Designing a minibinder for a pentapeptide repeat-containing protein

The starting design is a helical minibinder of 93 residues, modelled against a pentapeptide repeat-containing protein from Alphaproteobacteria, or possibly one domain of it. All structures and outcomes here are computed, and none has been tested experimentally.

Target sequence: MSKPDLTADCSRCAALCCVTLSFDKSDKFAFDKPAGVPCRHLAQDHTCTIHDHLEEAGFAGCVQYDCQGAGQRVVQDLFGGRSWRDDPSLLEPMSEAFRAMRTIHEMLALLRTASRLTLTASQHERLQALEDDLLPPEGWTPETLKEFMKGASNRDLDSFLKSLRAVAGKEKPRHGGQGSS

Starting design: ESRADAYEEVYEAFRELAGDDADDDETQELLEFLAEFLIQFARRQIHNKQDRKRVKRKFKTLYSELFGDDDDEEEEEEVDEAIDELFEAFLRR

Co-folded model of the target and the binder:
């Protein structure tokens, strides 16, 4: 079972983060941009015209942000390589899918980091099952992404994380004597 | 500041929250996992104020699932506040 590529490849994406996501003027972004509006520095070919000097231009937030491959996966796997620039009616469905795919890739990254822990065989099996749930063999569709975002997958992740609990989290006697006794 | 310096600061703050139990090997491994998550991923997942709220909630949930005491609401509230302060201090940098 192959692991997904969590590396962003913006050459295979329609700049979904630069259009879908808002940013607020701050130390990290030089101006406000609402969600769903292409950044003023976004060229027609989906490249950033100030890419080589983002920090100097006041866009450290763009240097820091990483969709972890969610953008190209939406564009390539769900929309056939098409872009909202060629068909503006795609902007909202692509944005909705991107928001869900960000969540999935964030969970996959968390699980990949957790896989480096010293895990029991049972915990390894549980981690693999969580990854399998996030990587359905038939792939994602906009509809299955919507259902996933409503579902109980977060509860399964929470249960897995609880199975990792350290002894320290179980006994904190310095709290007040409130209790059944 | 460098990634290594930020990592050490976050890790030491978590050790203080964990208290005497932080010397346990399994606890140390989980604290390192949590610090790596905060340093390597949380900042990179934030594009706007809505992301900041979402990532903070995820981070607090992650800490609670790893170290929380389901039967001690006062302790969890204190830890929750300390985690909130740590998260905000880290992101201001």
């Amino acid at each position: 079972m192959s692991k997904p590529d969590l590396t962003a490849d913006c050459s295979r994406c329609a700049a979904l983060c630069c259009v879908t996501l808002s940013f607020d003027k701050s130390d990290k972004f030089a101006f406000d941009k609402p969600a769903g509006v292409p950044c003023r520095h976004l060229a027609q070919d989906h490249t950033c015209t100030i890419h080589d000097h983002l920090e100097e231009a006041g866009f450290a937030g763009c240097v820091q942000y990483d969709c972890q491959g969610a953008g190209q996966r939406v564009v390539q796997d769900l929309f056939g390589g098409r872009s909202w620039r060629d068909d503006p009616s795609l902007l909202e469905p692509m944005s909705e899918a991107f928001r869900a795919m960000r969540t999935i890739h964030e969970m996959l990254a968390l699980l990949r980091t957790a896989s480096r822990l010293t895990l029991t065989a049972s915990q390894h099996e549980r981690l693999q099952a969580l990854e399998d749930d996030l990587l359905p063999p038939e792939g994602w569709t906009p509809e299955t992404l919507k259902e996933f975002m409503k579902g109980a997958s977060n509860r399964d992740l929470d249960s897995f994380l609880k199975s990792l609990r350290a002894v320290a989290g179980k006994e904190k006697p310095r709290h007040g004597g409130q209790g059944s006794s | 500041e460098s990634r290594a310096d930020a990592y050490e600061e976050v890790y030491e703050a978590f050790r203080e929250l964990a208290g005497d139990d932080a010397d346990d090997d399994e606890t140390q491994e989980l604290l390192e996992f949590l610090a790596e998550f905060l340093i390597q991923f949380a900042r990179r997942q934030i594009h706007n104020k809505q992301d900041r709220k979402r990532v903070k909630r995820k981070f607090k949930t992650l800490y609670s699932e790893l170290f929380g005491d389901d039967d001690d609401e006062e302790e969890e509230e204190e830890v929750d506040e300390a985690i909130d302060e740590l998260f905000e201090a880290f992101l201001r940098r």

The binder's second helix lies along the target from L110 to T118. The loop after it reaches target residues L21 to F29, and the third helix runs past target R102 and E106 toward L161 and R165. Each candidate makes one edit to the template, the best design so far.

Problem. What does D51A, in the binder's third helix, do?

Solution. Predicted binding is reduced. D51 forms a salt bridge with target R102, whereas alanine makes no lasting contact. The binder also moves, and its R44 loses a salt bridge to target D66. The acid probably helps hold the helix in place.

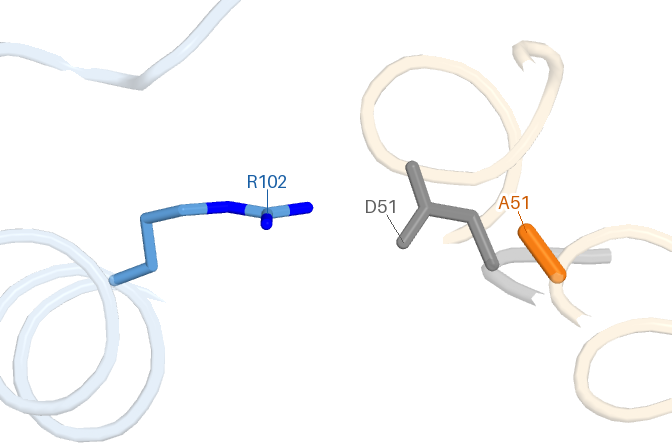
Binder edit D51A beside target R102, with the old side chain gray, the new one orange and target residues blue. In every panel, a dashed line is a polar contact in that particular model; the text counts only contacts that most of the models share.

Problem. How does R44D, in the second helix, fare?

Solution. The candidate ranks worse. R44 makes a salt bridge and a backbone hydrogen bond with target D66. Aspartate loses both and sets one negative charge beside another, and the binder repositions. Repulsion is a likely cause.

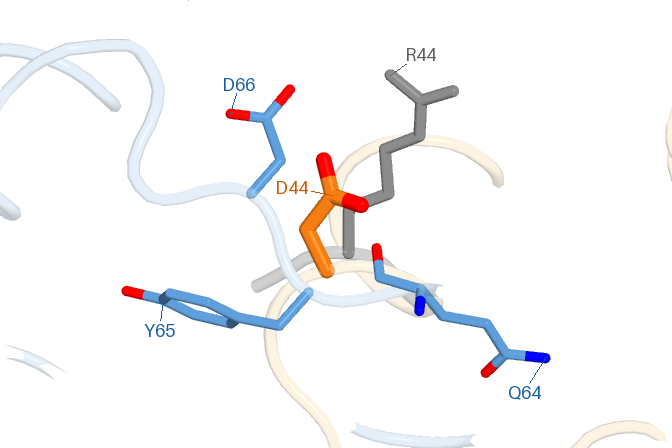
Binder edit R44D with target Q64, Y65 and D66.

Problem. What follows from E65N, in the third helix?

Solution. This candidate is expected to be a stronger binder, and it becomes the template. E65 holds a negative charge near target D158. Neutral asparagine hydrogen-bonds to D158 instead, keeps the contacts with target K162 and R165, and adds one with L161. Trading repulsion for a hydrogen bond plausibly explains the gain.

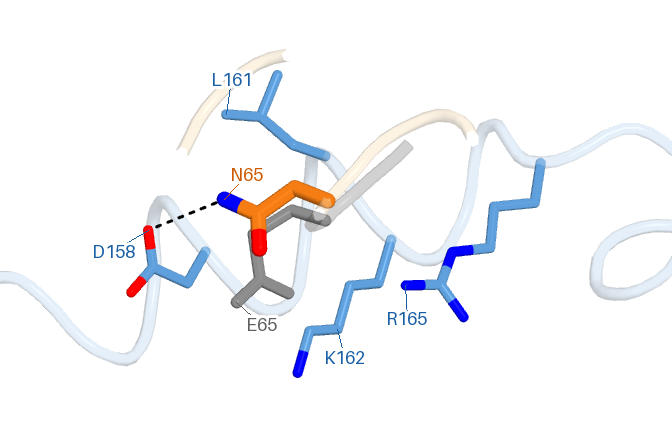
Binder edit E65N with target D158, L161, K162 and R165.

Problem. How does N48E, in the loop after the second helix, compare?

Solution. It is inferior by the score. N48 hydrogen-bonds to both the side chain and the backbone of target S22, while glutamate only rests against that residue. The longer side chain, with no hydrogen to donate, seems poorly matched to the site.

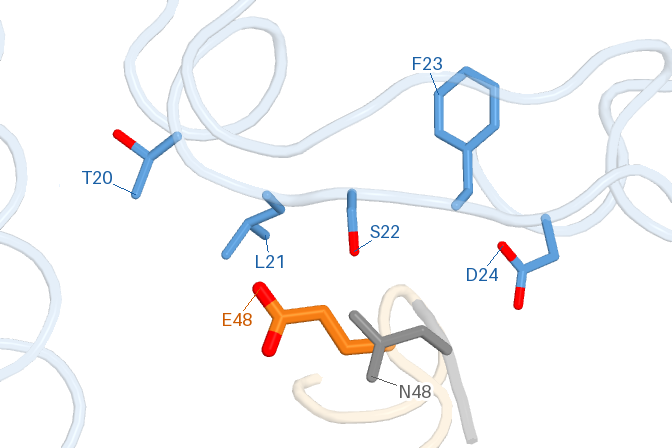
Binder edit N48E with target S22 and its neighbours from T20 to D24.

Problem. What is the effect of L17Q, in the first helix?

Solution. Predicted binding is essentially unchanged, so the template stays. Neither leucine nor glutamine engages the target, and small contact changes elsewhere have no evident net effect.

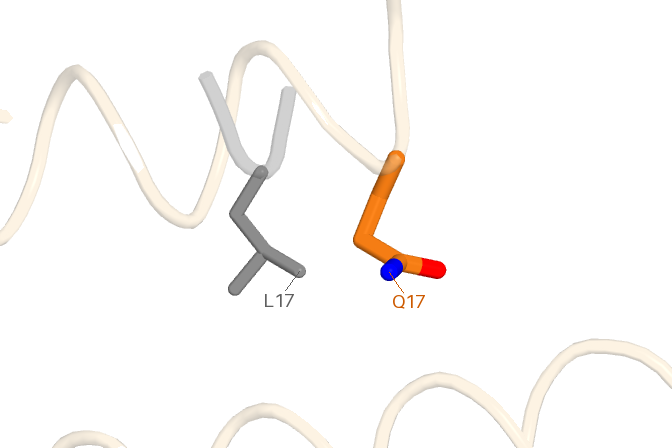
Binder edit L17Q, with no target residue near enough to draw.

Problem. Where does the loop edit H47F rank?

Solution. It ranks about level with the template and is not kept. H47 touches target L21, F29 and Y65. Phenylalanine adds target F23 and a backbone hydrogen bond to D24, but the binder shifts, and its R44 and Q45 lose hydrogen bonds to target D66. The gains and losses may cancel.

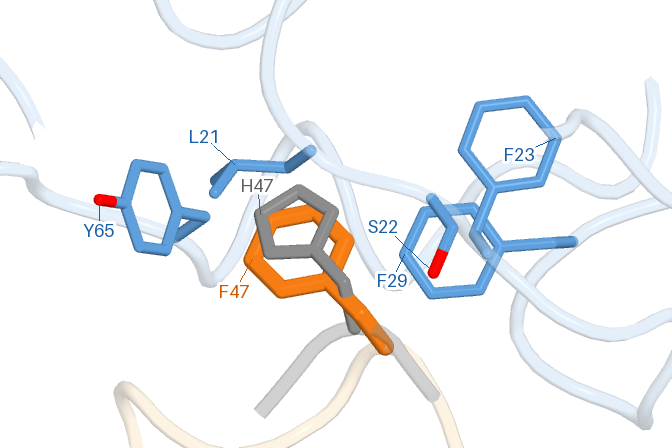
Binder edit H47F with target L21, S22, F23, F29 and Y65.

Problem. What happens with L66Y, in the third helix?

Solution. The edit is predicted to destabilize the complex greatly. L66 nestles against target L161 and L164. Tyrosine touches L164 and R165 and hydrogen-bonds to the L161 backbone, but the binder is displaced. Binder L30 leaves target L164, and binder N65 loses its bond to D158. The ring is probably too bulky for this spot.

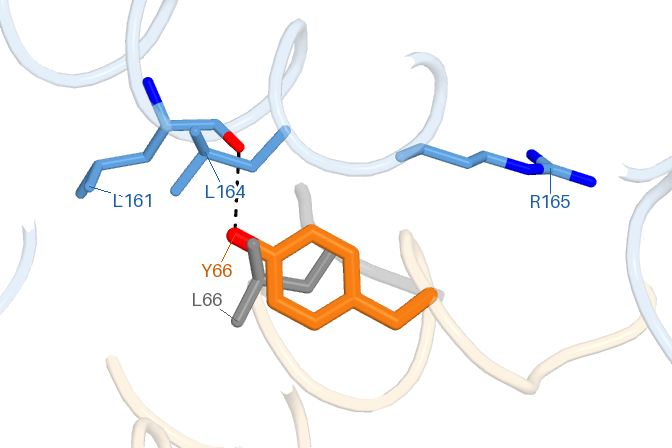
Binder edit L66Y with target L161, L164 and R165.

Problem. What comes of F37N, in the second helix?

Solution. The ranking hardly moves, and the template stands. Like phenylalanine, asparagine touches target L110, and it adds a hydrogen bond to T113, although binder R44 and Q45 lose some of theirs. An aromatic ring appears dispensable here.

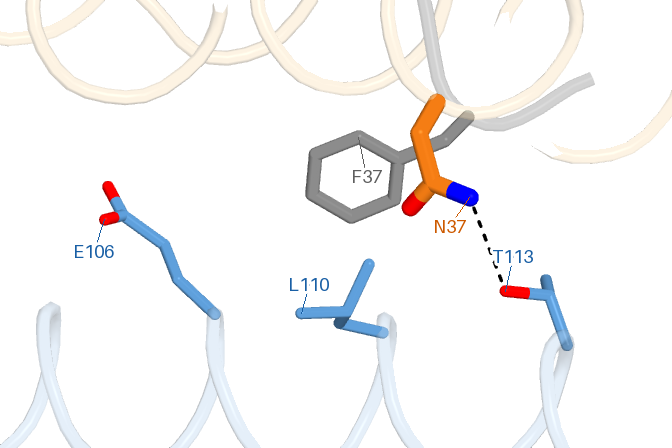
Binder edit F37N with target E106, L110 and T113.

Problem. And F33R, one turn earlier in that helix?

Solution. The candidate is expected to be a weaker binder. F33 covers target L110, T113, A114 and L117. Arginine keeps only L117 of these and brings its positive charge up against target R116. Binder E29 also loses its hydrogen bonds to target T118. Lost hydrophobic contact and repulsion may both contribute.

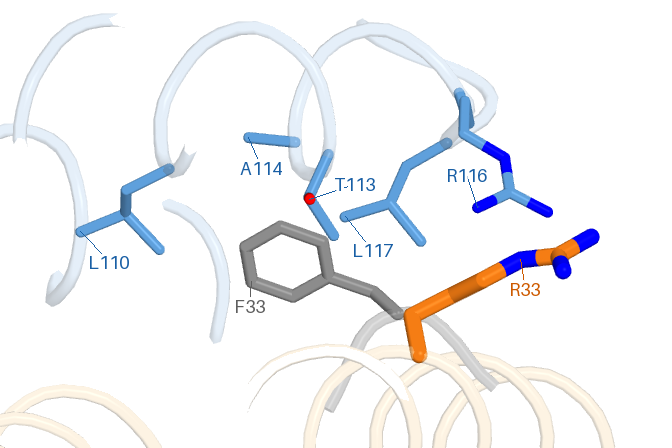
Binder edit F33R with target L110, T113, A114, R116 and L117.

Problem. How does the loop edit H47M fare?

Solution. Predicted binding is improved, and this candidate, carrying E65N/H47M, becomes the template. Methionine keeps histidine's contacts with target L21, F29 and Y65 and adds F23. Binder R44 gains a hydrogen bond to the target Q64 backbone, while binder K49 loses one to D24. Phenylalanine also reaches F23, so that contact alone is not the explanation. Flexible methionine may fill the hydrophobic cluster without moving the binder as the rigid ring does.

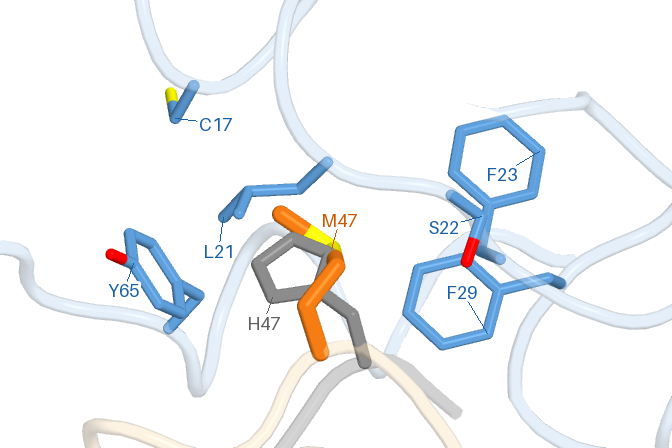
Binder edit H47M with target C17, L21, S22, F23, F29 and Y65.

Problem. What does Q40R, in the second helix, do?

Solution. Predicted binding stays about the same, and the edit is dropped. Q40 has no persistent partner on the target. Arginine comes near the positively charged target R116 at no apparent cost, perhaps because it can turn toward solvent.

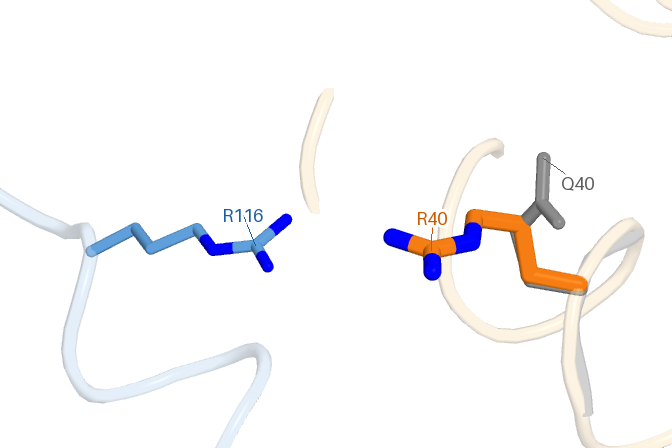
Binder edit Q40R with target R116.

Problem. How does D69E, in the loop after the third helix, compare?

Solution. It roughly ties with the template, which remains. The edit keeps the charge and lengthens the side chain, but neither acid forms a stable contact with the target.

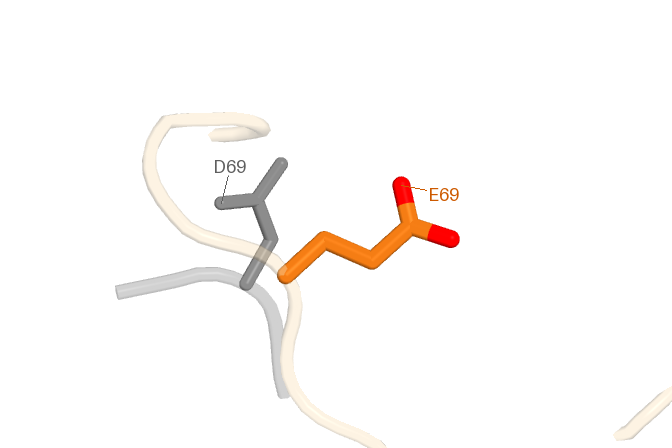
Binder edit D69E, with no target residue near enough to draw.

Problem. What follows from L62A, in the third helix?

Solution. The candidate ranks worse. L62 spans target L110 and L161, while alanine only grazes L161. Shortening the side chain likely leaves a gap between these two hydrophobic surfaces.

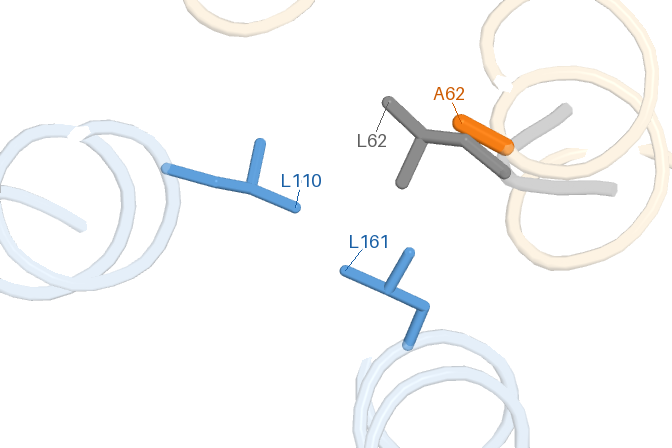
Binder edit L62A with target L110 and L161.

Problem. What is the effect of R44L, in the second helix?

Solution. It is comparable by the score and is not adopted. In this template R44 has no salt bridge to target D66. Leucine still lies against D66 and keeps the backbone hydrogen bond to it, though the bond to target Q64 goes, as does the salt bridge from binder K58 to target E106. Taken with R44D, this suggests that avoiding a negative charge matters more than supplying a positive one.

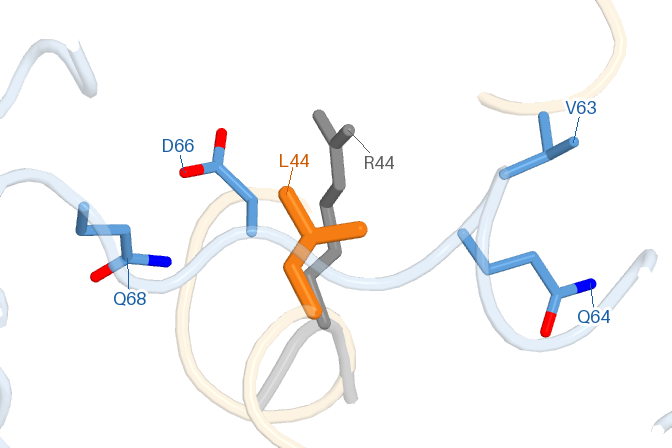
Binder edit R44L with target V63, Q64, D66 and Q68.

Problem. Where does R43Q, in the same helix, rank?

Solution. It ranks much like the template and is not kept. R43 just brushes target Q64, and glutamine gives up even that. So marginal a contact probably contributes little.

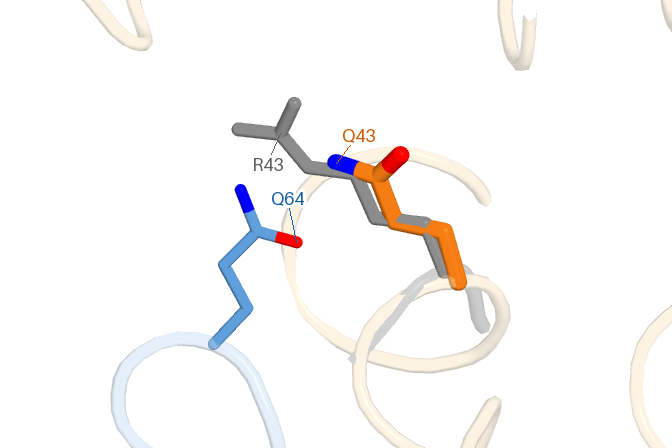
Binder edit R43Q with target Q64.

The best design overall is E65N/H47M. It ranks better than the start, and its interface is predicted with confidence.

Final design: ESRADAYEEVYEAFRELAGDDADDDETQELLEFLAEFLIQFARRQIMNKQDRKRVKRKFKTLYSNLFGDDDDEEEEEEVDEAIDELFEAFLRR

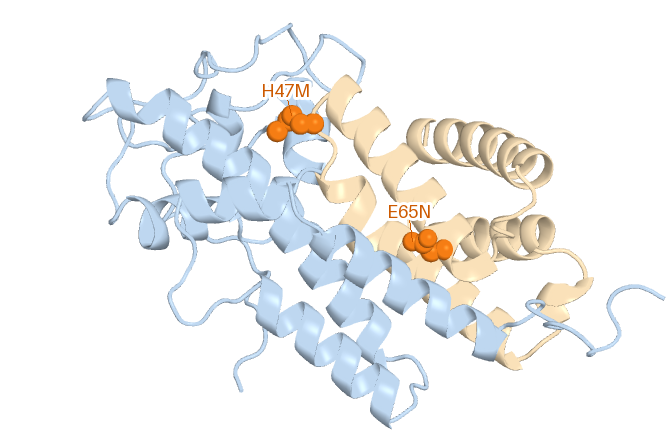
The whole final complex, with the target pale blue, the binder pale orange and the side chains that differ from the start as orange spheres.

The predictions favor a binder with well-fitted hydrophobic side chains: phenylalanine at 33 over target L110 to L117, leucines at 62 and 66 against target L161 and its neighbours, and methionine at 47 among target L21, F23, F29 and Y65. Around these, they favor asparagine at 48 for target S22, an acid at 51 for target R102, and neutral asparagine at 65 for target D158.

They disfavor acids at binder positions 44, 48 and 65, arginine at 33, alanine at 51 or 62, and above all a bulky tyrosine at 66. Binder positions 17, 37, 40, 43 and 69 tolerate the one substitution tried at each, with no predicted gain.